# Mutating a minibinder against pyridoxamine 5'-phosphate oxidase

The target is a bacterial pyridoxamine 5'-phosphate oxidase. The site combines an acidic patch, spread over an N-terminal helix and nearby strands, with a helix that presents alanines flanked by arginines.

Target sequence: MPDRRDDVLEYLDNHNVATLATVGPDGPWAAAVFYCNDGFALEFLSSPRSRHVQNLTHNSRCSAAIHEDYRGWTEIRGIQIEGVVRVLTDTRRAAAIARYESKFPMIRPDQAAEPIRAALERVEWYELIADRCFFTDNSLGFGHRDEIAVS

The starting binder is a helical protein of 90 residues: SELKFIRTFKSKRIRDIAALALASKYRKGLSDEEIAKEIMEKTEKELGPLTEEEERAFARAYKKLKKKFGEESVLVRVLKAYAKLLAERR

Structure prediction before any mutation:
């Protein structure tokens, strides 16, 4: 039981991409983002003009999936998170940027190439606050999924 | 890594302070004390001074980080300066 929380946090630390599922007037949309985490909260940047951010402006409910491109069914492990997304401002924004830059040093202002620097001027920062988290682990049986306490 | 270790702290406020201190290693022209003062001023403008419980959490976090990474770590040095500022306020 306690081991699964640590397993999930370790999985989040060792992966870089979450696929966000959002819903807007034109239906569902899936978008991949690079993320860092503060516990079970996923922090990411995106353009406010992206479809997934426009969807989140209308409906802040969101789910996310993190997994690898596994070749066999028994190898499948993954995280699903559902919750709400907020825009980060002030101290929370600064701290998320700090965590993100530590994970992805290529986006630091002193490291970023010209196209990346220009893009970074047009982004906002977001946090998916988890309400529920699930860990799928097919090594424990086909479709085995545990709900993980996020708090 | 230092970032992974920071996640073990229960207080989000302390994790955020530590993350900001860790990020300071990429900044130039500021002393550890100036960085700590900036973090303190910015976070306290938004959230107020640390509570007594938060100060205890800070002290525990600093002790663990110092033991694990030593005083040559930029993170540890900035948090040491932060601790000094807290002590001077009393």
């Amino acid at each position: 039981m306690p081991d699964r929380r640590d397993d999930v946090l370790e999985y989040l630390d060792n992966h870089n991409v979450a696929t966000l599922a959002t819903v807007g007037p034109d239906g569902p949309w899936a978008a991949a983002v690079f993320y860092c985490n503060d516990g079970f909260a996923l922090e990411f940047l995106s353009s406010p003009r992206s479809r997934h951010v426009q969807n989140l402006t209308h409906n802040s409910r969101c789910s996310a999936a993190i997994h690898e491109d596994y070749r066999g069914w028994t190898e499948i492990r993954g995280i699903q998170i559902e919750g709400v997304v907020r825009v980060l401002t002030d101290t929370r924004r600064a701290a998320a940027i700090a965590r993100y830059e530590s994970k992805f040093p290529m986006i630091r202002p002193d490291q970023a190439a010209e196209p990346i620097r220009a893009a970074l001027e047009r982004v906002e920062w977001y946090e998916l606050i988890a309400d529920r988290c699930f860990f799928t682990d097919n090594s424990l049986g086909f479709g085995h999924r545990d709900e993980i306490a996020v708090s | 890594s230092e970032l992974k270790f920071i996640r073990t702290f229960k207080s989000k406020r302390i994790r955020d302070i530590a993350a900001l201190a860790l990020a300071s290693k990429y900044r130039k022209g500021l002393s550890d004390e100036e960085i700590a003062k900036e973090i303190m001023e910015k976070t306290e403008k938004e959230l107020g001074p640390l509570t007594e419980e938060e100060e205890r959490a800070f002290a525990r976090a600093y002790k663990k980080l110092k033991k694990k990474f030593g005083e040559e770590s930029v993170l540890v040095r900035v948090l040491k300066a932060y601790a000094k500022l807290l002590a001077e306020r009393r």

All structures and outcomes here are computed, so they are plausible predictions that no experiment has checked. Each mutant is built on, and compared with, the best design so far, called the incumbent.

## K12R

K12R is predicted to boost binding and becomes the incumbent. Lys12, in the binder's second helix, forms a salt bridge with target Asp38 while lying against Arg92 and near Arg99. Arginine pairs with target Glu127 instead. Its longer reach and broad guanidinium probably serve the acids here well enough to offset the positive neighbours.

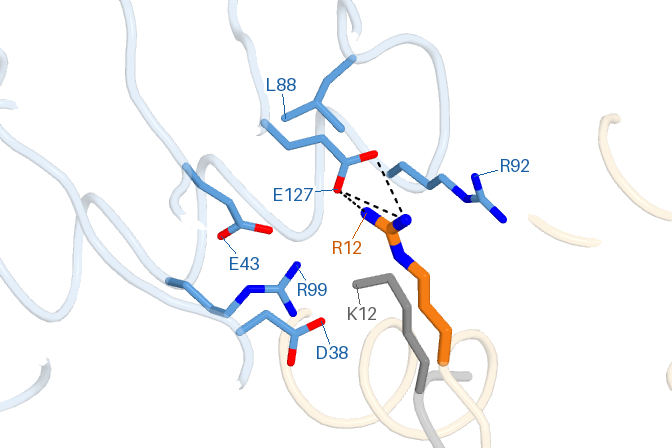
K12R, with the old side chain gray, the new one orange, and target residues including Asp38, Arg92 and Glu127 blue. Here and below, any dashes link polar atoms that lie close in one sampled model; the text counts only contacts that most of the models share.

## K42L

This mutant scores level with the incumbent and is set aside. Leucine, in the binder's third helix, rests against target Thr91, which the lysine only grazed. However, binder Thr43 and Glu46 lose their packing against that threonine, so the changes may cancel.

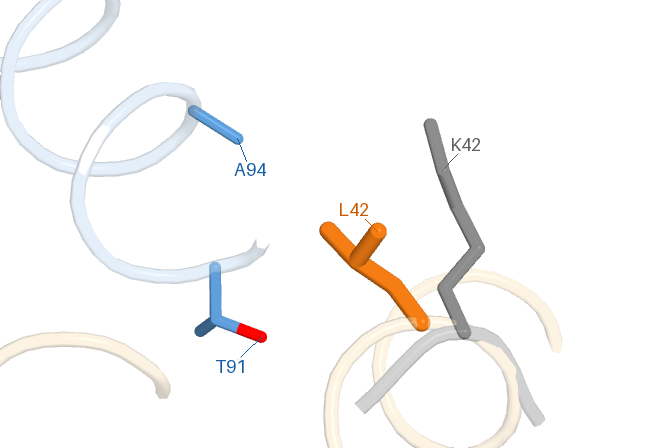
K42L beside target Thr91 and Ala94.

## R7Y

R7Y scores above the incumbent and is kept. Arg7, in the binder's first helix, forms a salt bridge with target Asp13. Tyrosine hydrogen-bonds to that aspartate and also lies against target Leu9, Asp38 and Gly39, while binder Arg12 gains a salt bridge to target Glu43. The ring's wider coverage seems worth more than the lost charge pair.

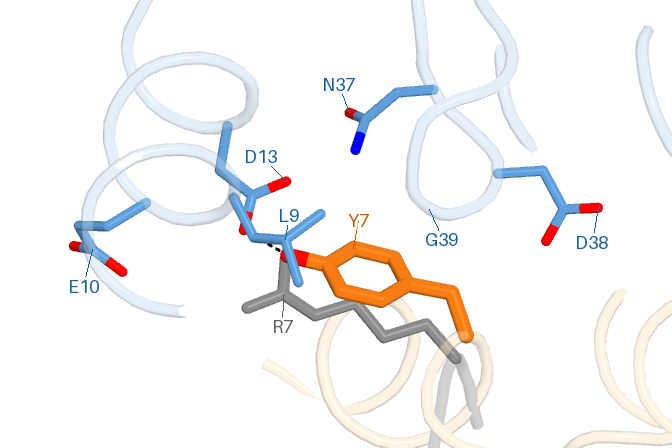
R7Y among target Leu9, Asp13, Asp38 and Gly39.

## L3Y + K4Y + R12N + Y26W

Together, these mutations are predicted to diminish binding sharply, and none is kept. Binder Tyr3 retains the contact with target Arg99 and adds Ser102 and the Ala98 backbone, while binder Trp26 stays against target Arg108. But binder Tyr4 cannot form the lysine's salt bridge to target Glu10, and the short Asn12 gives up those to target Asp38, Glu43 and Glu127. Lost charge pairing is a likely cause, though no mutation is isolated.

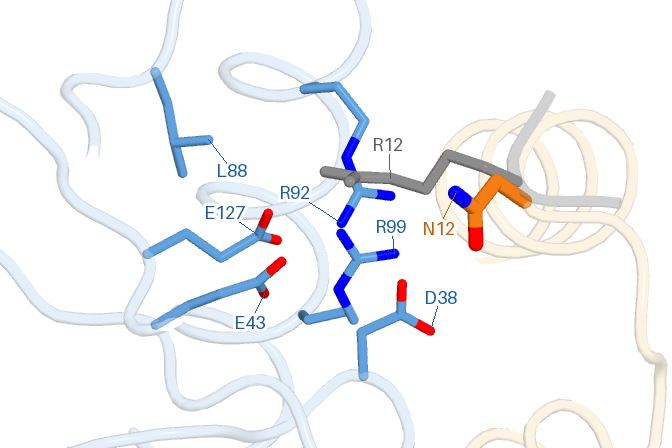
R12N with target Asp38, Glu43, Arg92 and Glu127.

## K4R + A23G

The pair scores above the incumbent, and both mutations carry forward. Binder Lys4 pairs with target Glu10, whereas arginine pairs with Asp13, lies along Glu10 and hydrogen-bonds to the Asp6 backbone. In the binder's second helix, Gly23 loses most of the alanine's contact with target Ala98. Binder Tyr7 also trades target Leu9 and Asp13 for Asn37. The arginine is the more obvious explanation, but the two effects cannot be separated.

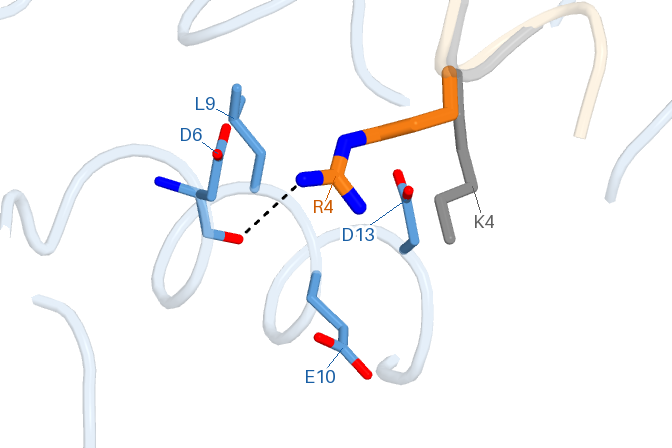
K4R alongside target Asp6, Leu9, Glu10 and Asp13.

## K42L + E46S

Predicted binding is essentially unchanged, so the incumbent stays. Binder Leu42 again meets target Thr91. Serine at binder position 46 removes a negative charge beside target Asp90, but loses the glutamate's hydrogen bonds to the side chain and backbone of Thr91. The gains and losses plausibly balance.

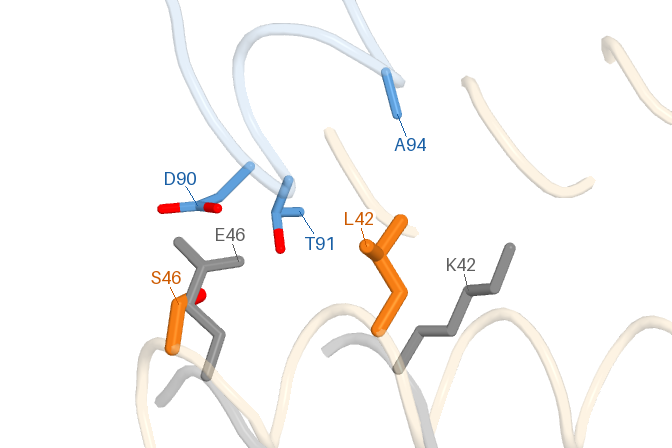
K42L and E46S near target Asp90, Thr91 and Ala94.

## R12P + L20F

This mutant scores far below the incumbent and is discarded. It cannot be placed reliably on the target, so its contacts are unknown. Proline removes the charge of binder Arg12 and may distort the second helix. Phenylalanine may be too bulky where binder Leu20 fits against target Ala94 and Ala95. Either could be responsible.

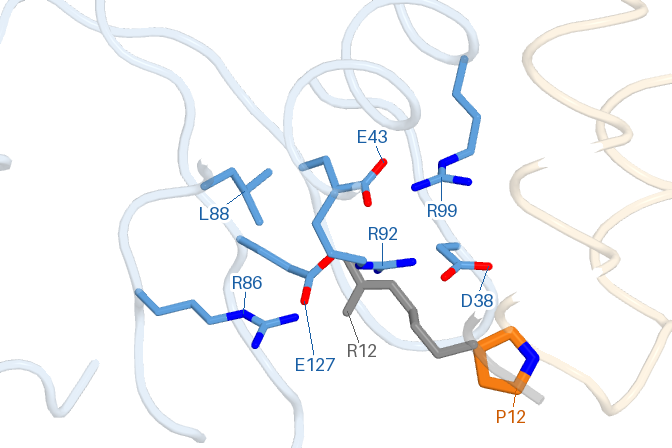
R12P with target residues including Asp38, Glu43 and Glu127.

## L3I + R15Q + L20I + Y26L

These mutations are predicted to diminish binding greatly and are dropped. Again, no dependable arrangement of the complex emerges. In the incumbent, binder Arg15 pairs with target Asp38, a salt bridge glutamine cannot make. The other mutations reshape side chains that meet target Arg99, Ala94, Ala95 and Arg108, so the damage may be shared.

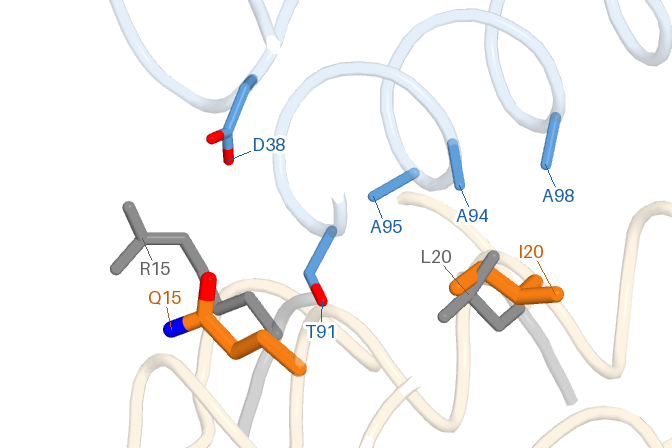
L20I and R15Q with target Asp38, Ala94 and Ala95.

## R12Y

On its own, R12Y scores far below the incumbent, so the arginine stays. Tyrosine still leans on target Arg92, but the salt bridges to Asp38, Glu43 and Glu127 vanish and the binder shifts on the target. This single mutation suggests that position 12 needs to engage the acids, and that bulk is no substitute.

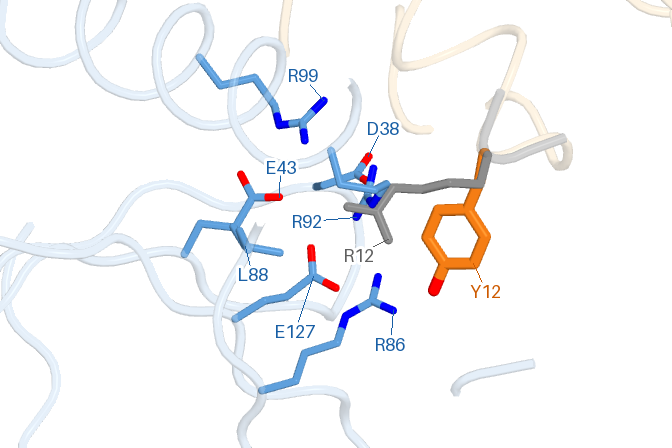
R12Y amid target Asp38, Glu43, Arg92 and Glu127.

## A19N

A19N is predicted to diminish binding severely and is rejected. Ala19, in the binder's second helix, only brushes target Ala95, Ala98 and Arg99. Asparagine presses against Arg99, and contacts rearrange elsewhere: binder Tyr7 leaves target Asn37 for Leu9, and binder Arg15 loses its packing against target Asp38. These modest changes do not fully explain the drop, but a larger polar group may fit poorly between closely apposed helices.

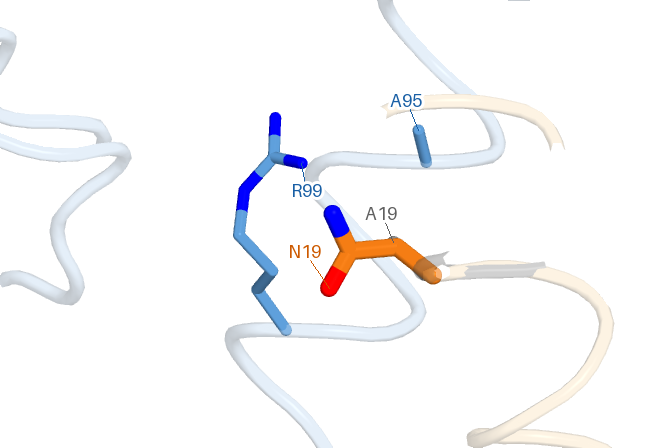
A19N opposite target Ala95 and Arg99.

## D16A + Y26D + G29K + T43R

The combination scores far below the incumbent and goes no further. With no trustworthy placement, only the old contacts offer clues. D16A removes the binder's salt bridge to target Arg99, and Y26D removes the ring lying against target Arg108. T43R puts a long, charged side chain where threonine met target Thr91, while G29K alters a loop residue with no stable target contact. No single culprit can be named.

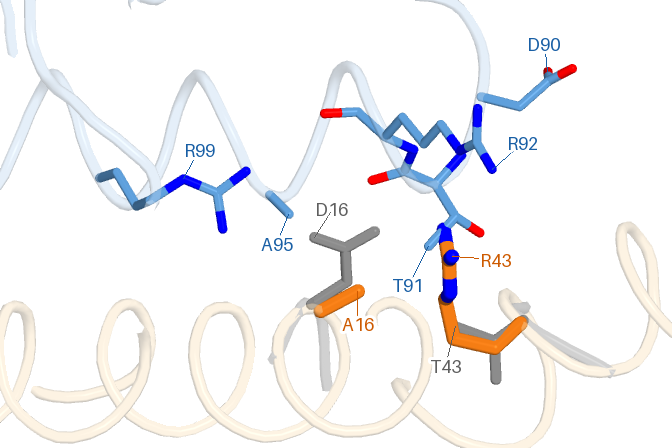
D16A and T43R, laid onto the earlier design's pose, with target Thr91, Arg92, Ala95 and Arg99.

## K42L + T43V + E46S + L47E

This set of third-helix mutations is predicted to boost binding and becomes the incumbent. Binder Leu47 had no steady partner, but glutamate forms a salt bridge with target Arg92. Binder Leu42 touches target Thr91 and hydrogen-bonds to it through its own backbone, while Val43 largely withdraws. Binder Ser46 now preserves the hydrogen bonds to target Thr91 without placing a charge beside Asp90.

K42L + E46S was neutral on the same background, so the gain appears to require T43V, L47E or both. The new salt bridge is an attractive candidate.

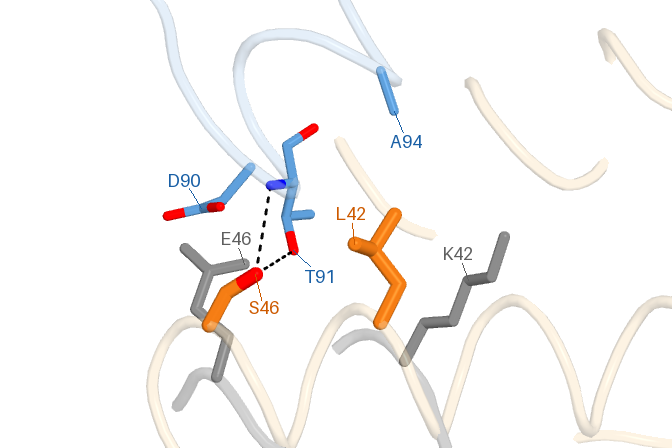
E46S and K42L beside target Asp90, Thr91 and Ala94.

## R12P + Y26R

The double mutant scores far below the incumbent and is not retained. Proline loses binder Arg12's salt bridges to target Glu43 and Glu127. Binder Arg26 still contacts target Arg108, but replaces the tyrosine's hydrogen bond with a like charge. The bridge from binder Glu47 to target Arg92 also disappears. Poorer charge matching and helix strain may both contribute.

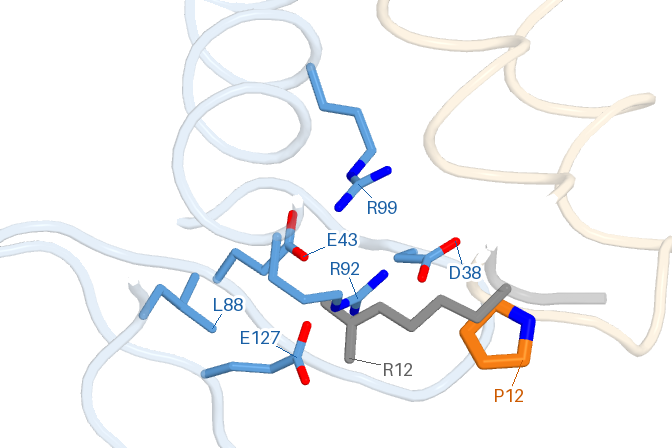
R12P near target Glu43, Arg92, Arg99 and Glu127.

## R4T

R4T leaves predicted binding about where it was, and the incumbent stands. Binder Arg4 pairs with target Glu10 and Asp13, touches Leu9 and hydrogen-bonds to the Asp6 backbone. Threonine merely rests against Asp13. The contacts do not explain this tolerance, although salt bridges often add little when water competes for them.

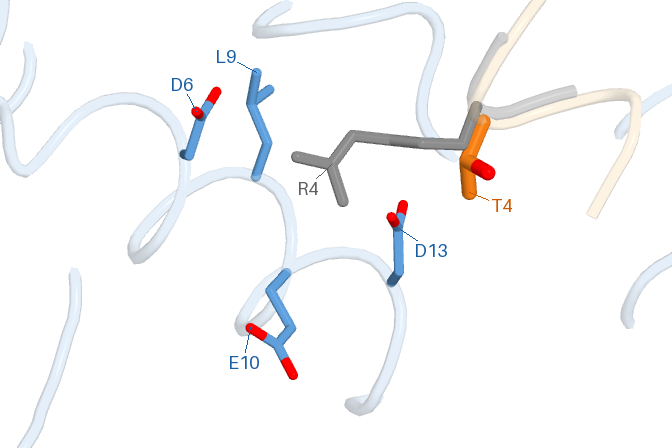
R4T with target Asp6, Leu9, Glu10 and Asp13.

## Y7V

Y7V scores on a par with the incumbent and is not adopted. Valine keeps the contacts with target Asp38 and Gly39 but loses Leu9 and Phe40. Elsewhere, binder Asp16 gains a salt bridge to target Arg92, while binder Arg4 and Arg12 lose theirs to target Asp13 and Glu43, respectively. A smaller nonpolar side chain apparently suffices.

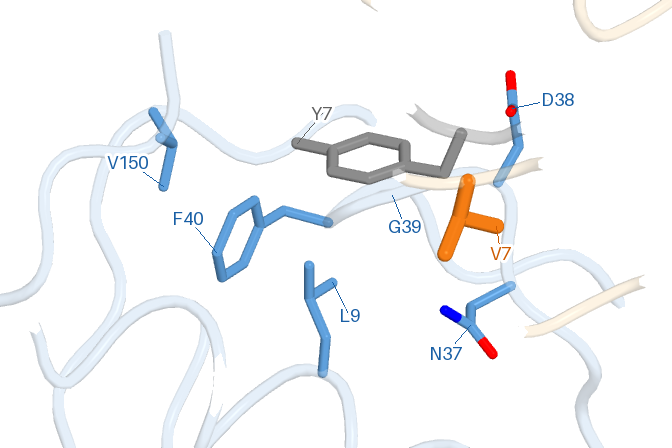
Y7V among target Leu9, Asp38, Gly39 and Phe40.

## The final design

The best design carries K4R + R7Y + K12R + A23G + K42L + T43V + E46S + L47E. It scores far above the start, and its interface is predicted with confidence.

Final sequence: SELRFIYTFKSRRIRDIAALALGSKYRKGLSDEEIAKEIMELVEKSEGPLTEEEERAFARAYKKLKKKFGEESVLVRVLKAYAKLLAERR

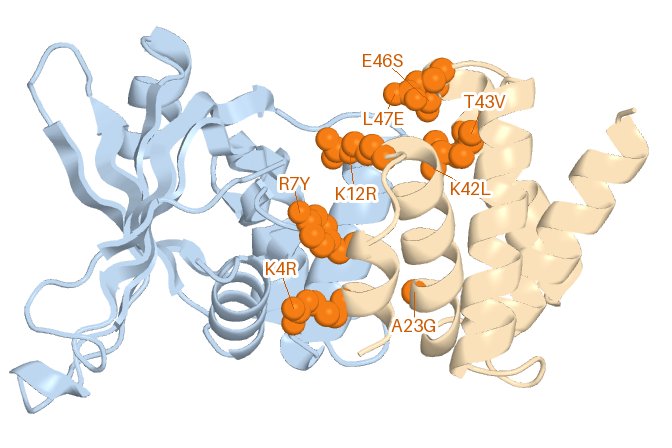
The final complex, with the target pale blue, the binder pale orange and side chains that differ from the start as orange spheres.

## What this target wants

The predictions most clearly favor arginine at binder position 12, reaching target Glu43 and Glu127, and a small residue such as alanine at 19. Around them, binder Arg15 and Asp16 pair with target Asp38 and Arg99, binder Leu20 covers target Ala94 and Ala95, and binder Tyr26 meets target Arg108. These look worth keeping, though they were changed only in combinations.

On the binder's first helix, the predictions favor an uncharged packing residue at 7, either tyrosine or valine, while position 4 accepts arginine or threonine. On the third helix, they favor Leu42, Val43, Ser46 and Glu47 as a group, hydrogen-bonding to target Thr91 and pairing with Arg92.

They argue against tyrosine at binder position 12 and asparagine at 19. Less directly, they also warn against proline in the second helix and against stripping that helix of its charged contacts.